The starting design is a 126-residue nanobody that lays all three CDR loops against a mostly helical face of its target, a plasmid stabilization protein from Flavobacteriaceae.

Target sequence: MVREIIWTNNAEADLNFCFSEFLEHCESLDVTKRIFIEIYNSVSILATNAEIYKLDLLKKNNKGNIRFFEKHSYRISYLIDTKFVYILRIRPSRKEPLEF

Starting design: EVQLVESGGGLVQPGGSLRLSCAASGFTFDRFAMYWVRQAPGKGLEWVATISVRGRKTYYVDSVKGRFTISRDNAKKSLYLQMNSLRAEDTAVYYCARGTFFPTSGGLIFDNFKYRGQGTLVTVSS

Folding the sequences together gives this model.
Amino acid sequence: MVREIIWTNNAEADLNFCFSEFLEHCESLDVTKRIFIEIYNSVSILATNAEIYKLDLLKKNNKGNIRFFEKHSYRISYLIDTKFVYILRIRPSRKEPLEF
Amino acid sequence: EVQLVESGGGLVQPGGSLRLSCAASGFTFDRFAMYWVRQAPGKGLEWVATISVRGRKTYYVDSVKGRFTISRDNAKKSLYLQMNSLRAEDTAVYYCARGTFFPTSGGLIFDNFKYRGQGTLVTVSS
């Protein structure tokens, strides 16, 4: 089954905000771009494997058809629907980076 | 509606200076990194400079380092480019741009510069 990935307005805004905040602390514009391109690309697997993180995150999943995974210390939450996967929010993980 | 309006372009002699301004509206300006890009006659868009949301980090293309300074005033929702020691190769239309992740049929366009103004022409000529 192939689902269409839908980026919600909140998720797009979250991605842009997280990029801009990361840029305040990163020495390299190119490194920041690469990290966030990788975060964006990390959702592509959900079109064909929306339950893959159910297997990886099932022990932490409290929300039924709302799931999450982590990439580059960011938490990405999504909603599984019949024909769609909605990317809901992107936020820094509860574990902070160790960098000061 | 996102709006970006550039101003301050003009004709200047080599070695001269110009200060470009960009007025932003229709979005939360202090939540976005901002960009200057330019398009020389007959050429594609070239990235010139980037400034982070609070202005702590600035980045420049090598050809303008030491001559151009990007700055922002978040209270006035304004972006600036101070251009000194101008050269003929700096002749271009200059655009203020907001960087964004924007889904397309071919993937994400991270620095697609979709959100840019009409531009302001800078001509450096004797």
């Amino acid at each position: 089954m192939v689902r269409e990935i839908i980026w919600t307005n909140n998720a797009e805004a979250d991605l842009n905000f997280c990029f801009s905040e990361f840029l305040e602390h990163c020495e390299s514009l190119d490194v920041t771009k690469r990290i966030f391109i990788e975060i964006y690309n990390s959702v592509s697997i959900l079109a064909t494997n929306a339950e893959i993180y159910k297997l990886d995150l099932l022990k932490k999943n409290n929300k039924g058809n709302i799931r999450f995974f982590e990439k580059h210390s960011y938490r990405i939450s999504y909603l599984i629907d019949t024909k769609f996967v909605y990317i809901l929010r992107i936020r820094p993980s509860r574990k902070e980076p160790l960098e000061f | 509606e996102v709006q970006l309006v550039e101003s301050g372009g003009g004709l200047v002699q080599p070695g001269g200076s110009l200060r470009l301004s960009c007025a932003a509206s229709g979005f939360t300006f202090d939540r976005f990194a901002m960009y200057w890009v330019r398009q020389a006659p007959g050429k594609g868009l070239e990235w010139v400079a980037t400034i982070s949301v609070r202005g702590r980090k600035t980045y420049y293309v090598d050809s303008v380092k030491g001559r151009f300074t990007i700055s922002r005033d978040n209270a006035k929702k304004s972006l600036y480019l101070q251009m000194n020691s101008l050269r003929a190769e700096d002749t271009a239309v200059y655009y203020c741009a907001r960087g964004t992740f924007f889904p397309t049929s071919g993937g994400l366009i991270f620095d697609n510069f979709k959100y840019r103004g009409q531009g302001t022409l800078v001509t450096v000529s004797s």

Residues are numbered sequentially along each chain, not by an antibody scheme. CDR1 meets target F17 and S20, while CDR2 gathers around the target's acidic E21 and E24. CDR3 covers a hydrophobic patch formed by target W7, L15, F19, F36 and Y40. All structures and changes in binding described here are computed, not measured. Each design is made from the current lead, initially the starting design.

F32→Y is best regarded as neutral for predicted binding. In CDR1, the phenylalanine only grazes target S20, whereas the tyrosine rests against target N16. This brings no clear benefit, and the starting design remains the current lead.

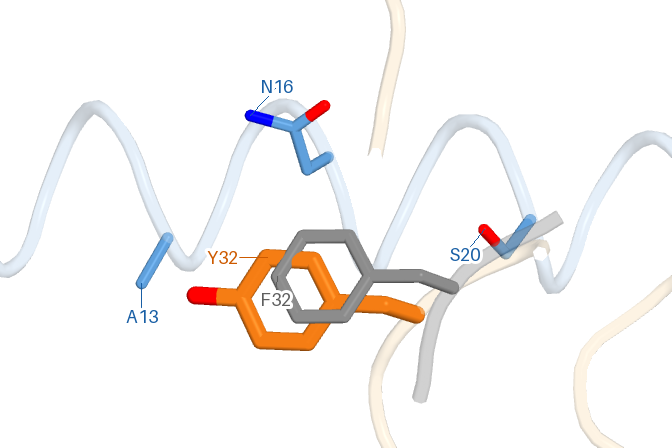
F32→Y with target A13, N16 and S20, showing the old side chain in gray, the new one in orange and target residues in blue. Here and below, any dashes link polar atoms that lie close in one sampled model; a bond that most other predictions lack is treated as absent in the text.

For modelled binding, F32→Y together with F101→L is beneficial. In CDR3, leucine keeps the packing against target L15 and F19 and the backbone hydrogen bond to N16, but no longer reaches F36. Binder R56 gains a salt bridge to target E24, and binder G107 a backbone hydrogen bond to target Y40. Since F32→Y alone is neutral, the smaller residue at 101 probably accounts for the gain, perhaps by letting the loop settle. Both mutations are carried forward.

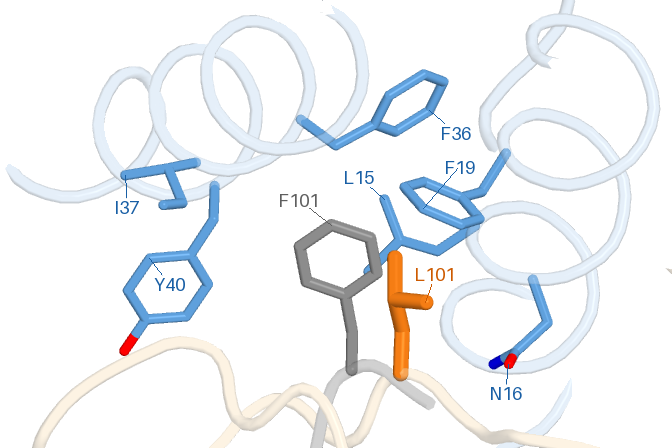
F101→L with target L15, N16, F19, F36, I37 and Y40.

Compared with the current lead, the design carrying P103→K shows a large loss of predicted affinity. This CDR3 proline nestles among target W7, E12, L15 and Y40, of which lysine retains only Y40. Binder T104 and G107 also lose their backbone hydrogen bonds to that tyrosine. A flexible, charged residue seems ill suited to this largely nonpolar site.

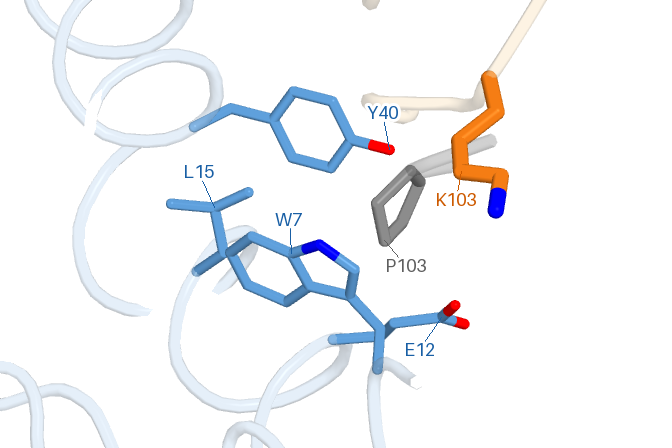
P103→K with target W7, E12, L15 and Y40.

Once K57→L is made, the modelled interaction is weakened. The CDR2 lysine runs along target E24, H25 and C26 and forms a salt bridge with E27, while leucine touches only E24. Losing a positive charge beside this acidic stretch is the likely cost.

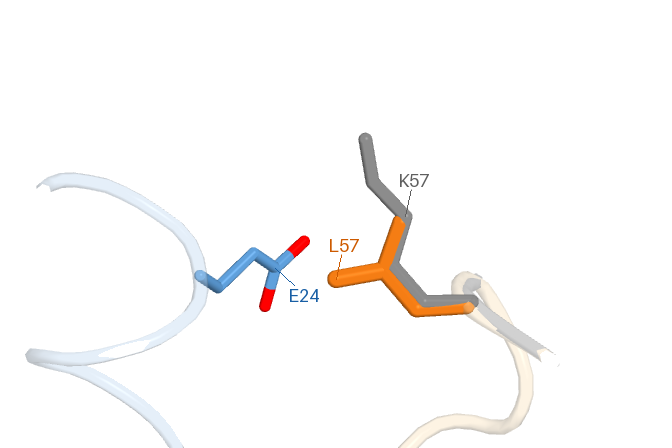
K57→L with target E24, the old binder laid onto the new pose.

P103→F is likely a setback for predicted binding. Phenylalanine meets the same target residues as proline, but binder G107 loses its hydrogen bond to target Y40, and binder L108 leaves target F36. Hydrophobic contact alone apparently cannot replace proline's compact ring and constrained backbone.

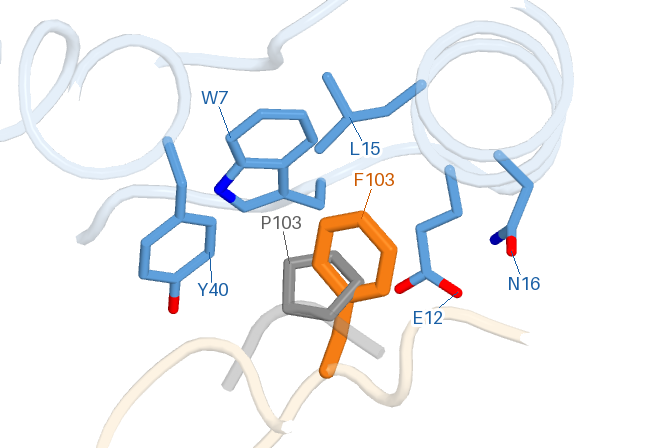
P103→F with target W7, E12, L15, N16 and Y40.

Following L108→V, the nanobody is expected to bind far less tightly. The CDR3 leucine spans target F36, I37 and Y40, and the shorter valine falls short of F36. Binder L101 also parts from target F19, and binder P103 from target E12, suggesting that leucine's reach helps seat the whole loop.

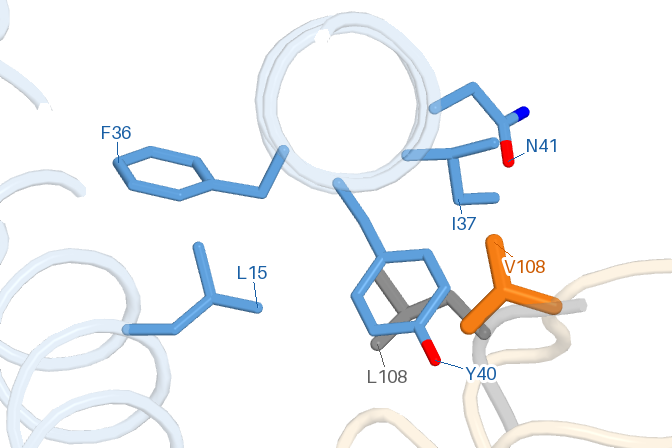
L108→V with target L15, F36, I37, Y40 and N41.

The pair R31→I and Y59→N amounts to a downgrade in predicted binding. Isoleucine preserves the CDR1 contact with target F17. In CDR2, the tyrosine hydrogen-bonds to the backbone of target L23 and C26 and lies against L23, E27, S28 and L29, whereas asparagine finds no lasting partner. That loss is a plausible cause, although the two mutations are not tested separately.

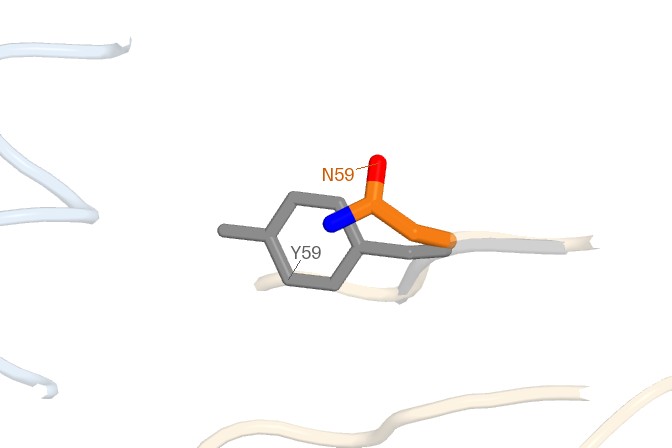
Y59→N, the old binder laid onto the new pose, with no target residue close enough to draw.

As far as computed binding goes, R54→S with L101→M is detrimental. In CDR2, serine hydrogen-bonds to target E24 but gives up arginine's salt bridge to target E21. Methionine extends the packing at 101 to target N16 and F36. The lost charge, the longer CDR3 side chain or both could be responsible.

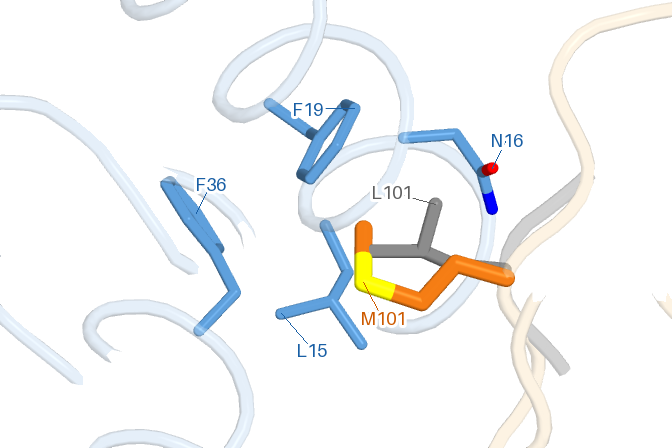
L101→M with target L15, N16, F19 and F36.

Relative to the current lead, the design with T100→S shows essentially no change in predicted affinity. The CDR3 threonine only brushes target N16, and serine is similarly peripheral to target E12 and N16. The methyl group seems to matter little, and the mutation is not kept.

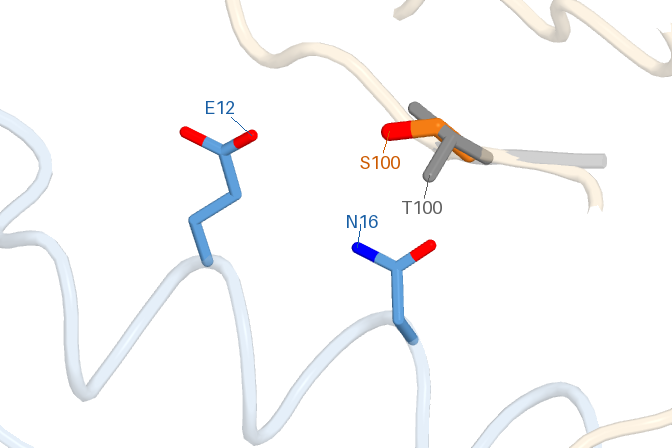
T100→S with target E12 and N16.

With P103→Y in place, the predicted interaction is severely undermined. No reliable pose emerges, so contacts cannot explain the result, though it agrees with the other bulky replacements of this proline.

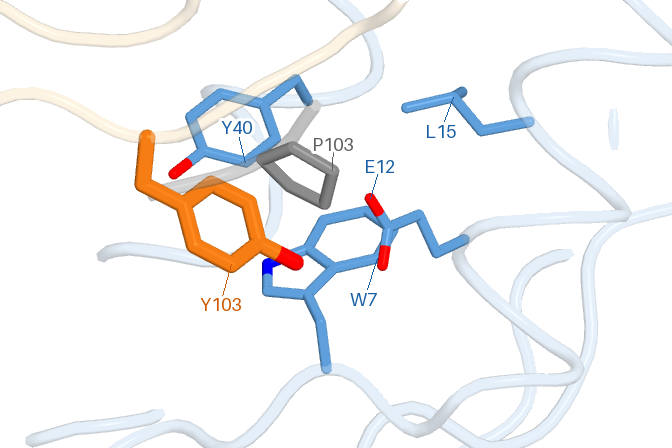
P103→Y with target W7, E12, L15 and Y40.

A33→G combined with P103→M is predicted to be a major setback. In CDR1, glycine makes a backbone hydrogen bond to target S20, which alanine only skims in the current lead. Methionine keeps proline's partners, yet as with phenylalanine, binder G107 loses its bond to target Y40 and binder L108 its contact with target F36. A disturbed CDR3 is a reasonable inference, but the glycine may contribute.

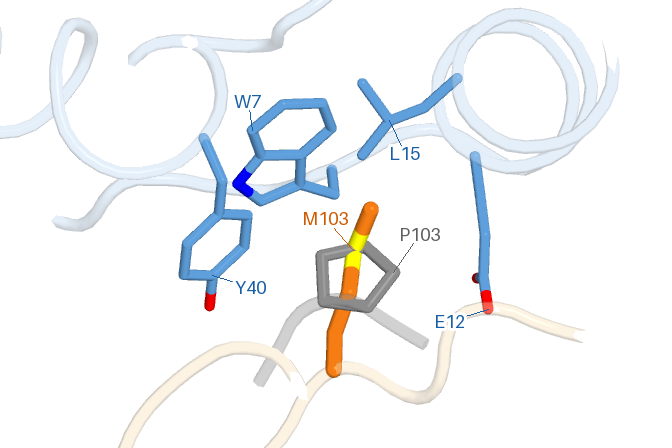
P103→M with target W7, E12, L15 and Y40.

After G55→E, the nanobody is expected to bind about as tightly as the current lead. Either residue at this CDR2 position makes only marginal contact with target E24, which may be why an added negative charge is tolerated. Glycine is retained.

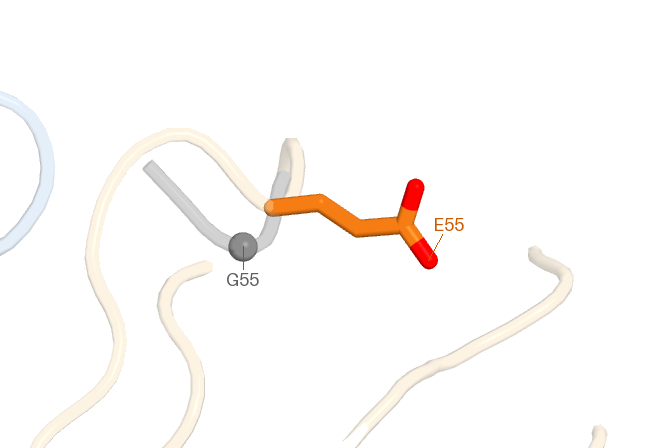
G55→E, with no target residue close enough to draw.

L101→V can be thought of as an upgrade to predicted binding. Valine keeps the backbone hydrogen bond to target N16 and the packing against F19, though not against L15 in this model. The pose shifts, and binder R31 gains a salt bridge to target D14 and a backbone hydrogen bond with target F17, while nearing the like charge of target R89. Binder S52 and V53 lose their hydrogen bonds to target E24. The smaller side chain may permit a better overall seating, and this design becomes the current lead.

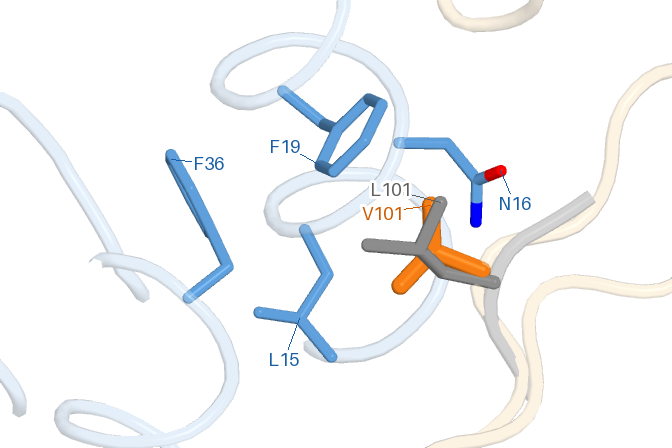
L101→V with target L15, N16, F19 and F36.

In terms of modelled binding, V101→H is strongly detrimental. The variant cannot be placed on the target with confidence, so its contacts are unknown. A larger, polar ring may fit poorly where valine meets target F19.

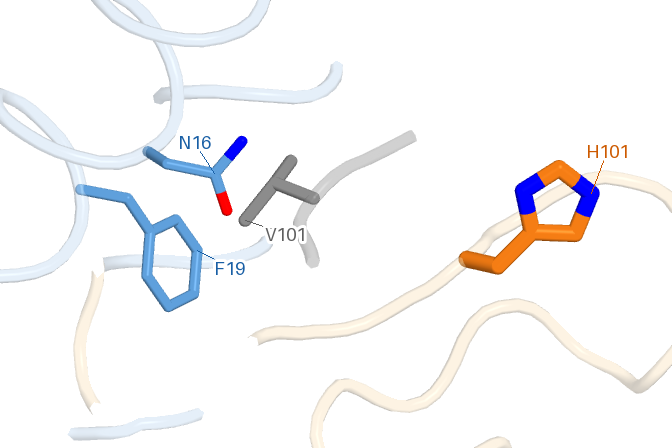
V101→H with target N16 and F19, the variant laid onto the earlier design's pose.

Against the current lead, the design carrying F102→T shows a gain in predicted affinity. The CDR3 phenylalanine lies against target E12, which threonine scarcely reaches. No new contact explains the gain, although a small polar residue may suit an acidic neighbour better than an aromatic ring does. The mutation is carried forward.

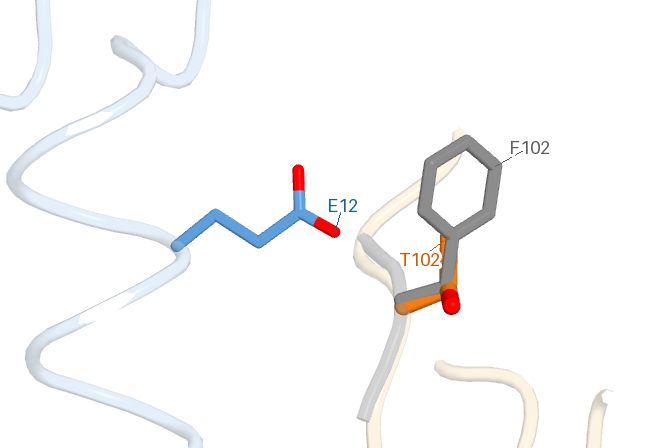
F102→T with target E12.

Once L108→Y is introduced, the computed interaction is greatly weakened. Tyrosine holds none of leucine's contacts with target F36, I37 and Y40. The pose shifts, bringing binder framework residue W47 onto target L29 and pulling binder R31 off target A13 and D14. With valine apparently too short and tyrosine too bulky, this site seems selective for size.

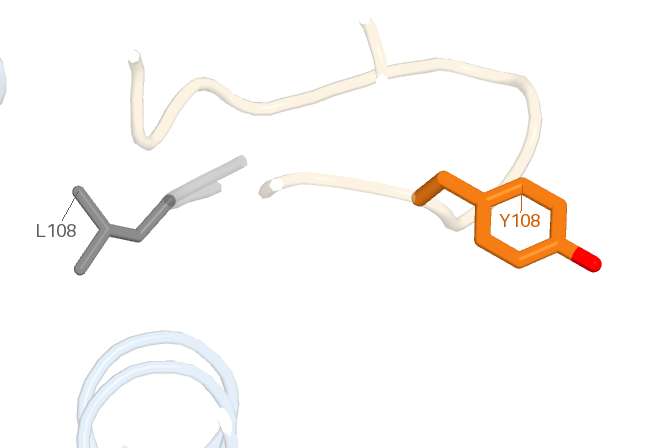
L108→Y, the old binder laid onto the new pose, with no target residue close enough to draw.

Y32→R is likely a step back in predicted binding. The tyrosine now rests against target A13 and N16, and arginine replaces this packing with a hydrogen bond to N16. As the pose shifts, CDR2 regains hydrogen bonds to target E24, but binder R31 loses its bonds to target D14 and F17. An aromatic ring at 32 may help hold CDR1 in place.

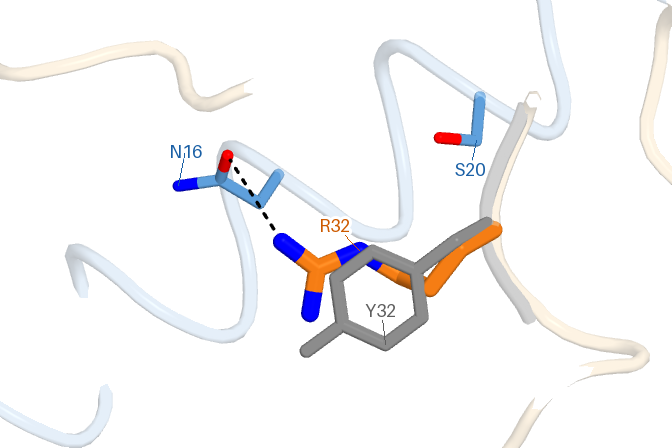
Y32→R with target N16 and S20, the old binder laid onto the new pose.

The best design overall carries F32→Y, F101→V and F102→T. Its predicted binding is far better than that of the starting design, and its interface is modelled with moderate confidence.

Final design: EVQLVESGGGLVQPGGSLRLSCAASGFTFDRYAMYWVRQAPGKGLEWVATISVRGRKTYYVDSVKGRFTISRDNAKKSLYLQMNSLRAEDTAVYYCARGTVTPTSGGLIFDNFKYRGQGTLVTVSS

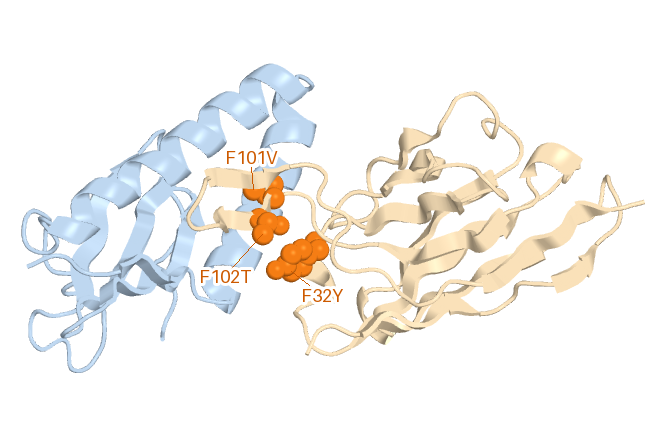
The whole final complex, with the target in pale blue, the binder in pale orange and side chains that differ from the start as orange spheres.

Against this target, the predictions favor a CDR3 that fits the hydrophobic patch with compact side chains. Proline at binder position 103 sits against target W7, E12, L15 and Y40, and leucine at 108 spans target F36, I37 and Y40. At 101, beside target L15, N16 and F19, valine is preferred to leucine, and leucine apparently to phenylalanine. Threonine likewise outranks phenylalanine at 102. Binder F110, never varied, covers target F19, K33 and I37, while the backbone of binder T104 and G107 bonds to target Y40.

Around this core, the favored design pairs positive charges with acids: binder R31, R54 and K57 meet target D14, E21 and E27, respectively, although only K57 is tested alone. An aromatic residue appears to suit binder position 32, Y59 is prudently kept, and positions 55 and 100 tolerate the mutations tried. The predictions argue against replacing P103, shortening or enlarging L108, removing the charge at 57, or placing histidine at 101 or arginine at 32.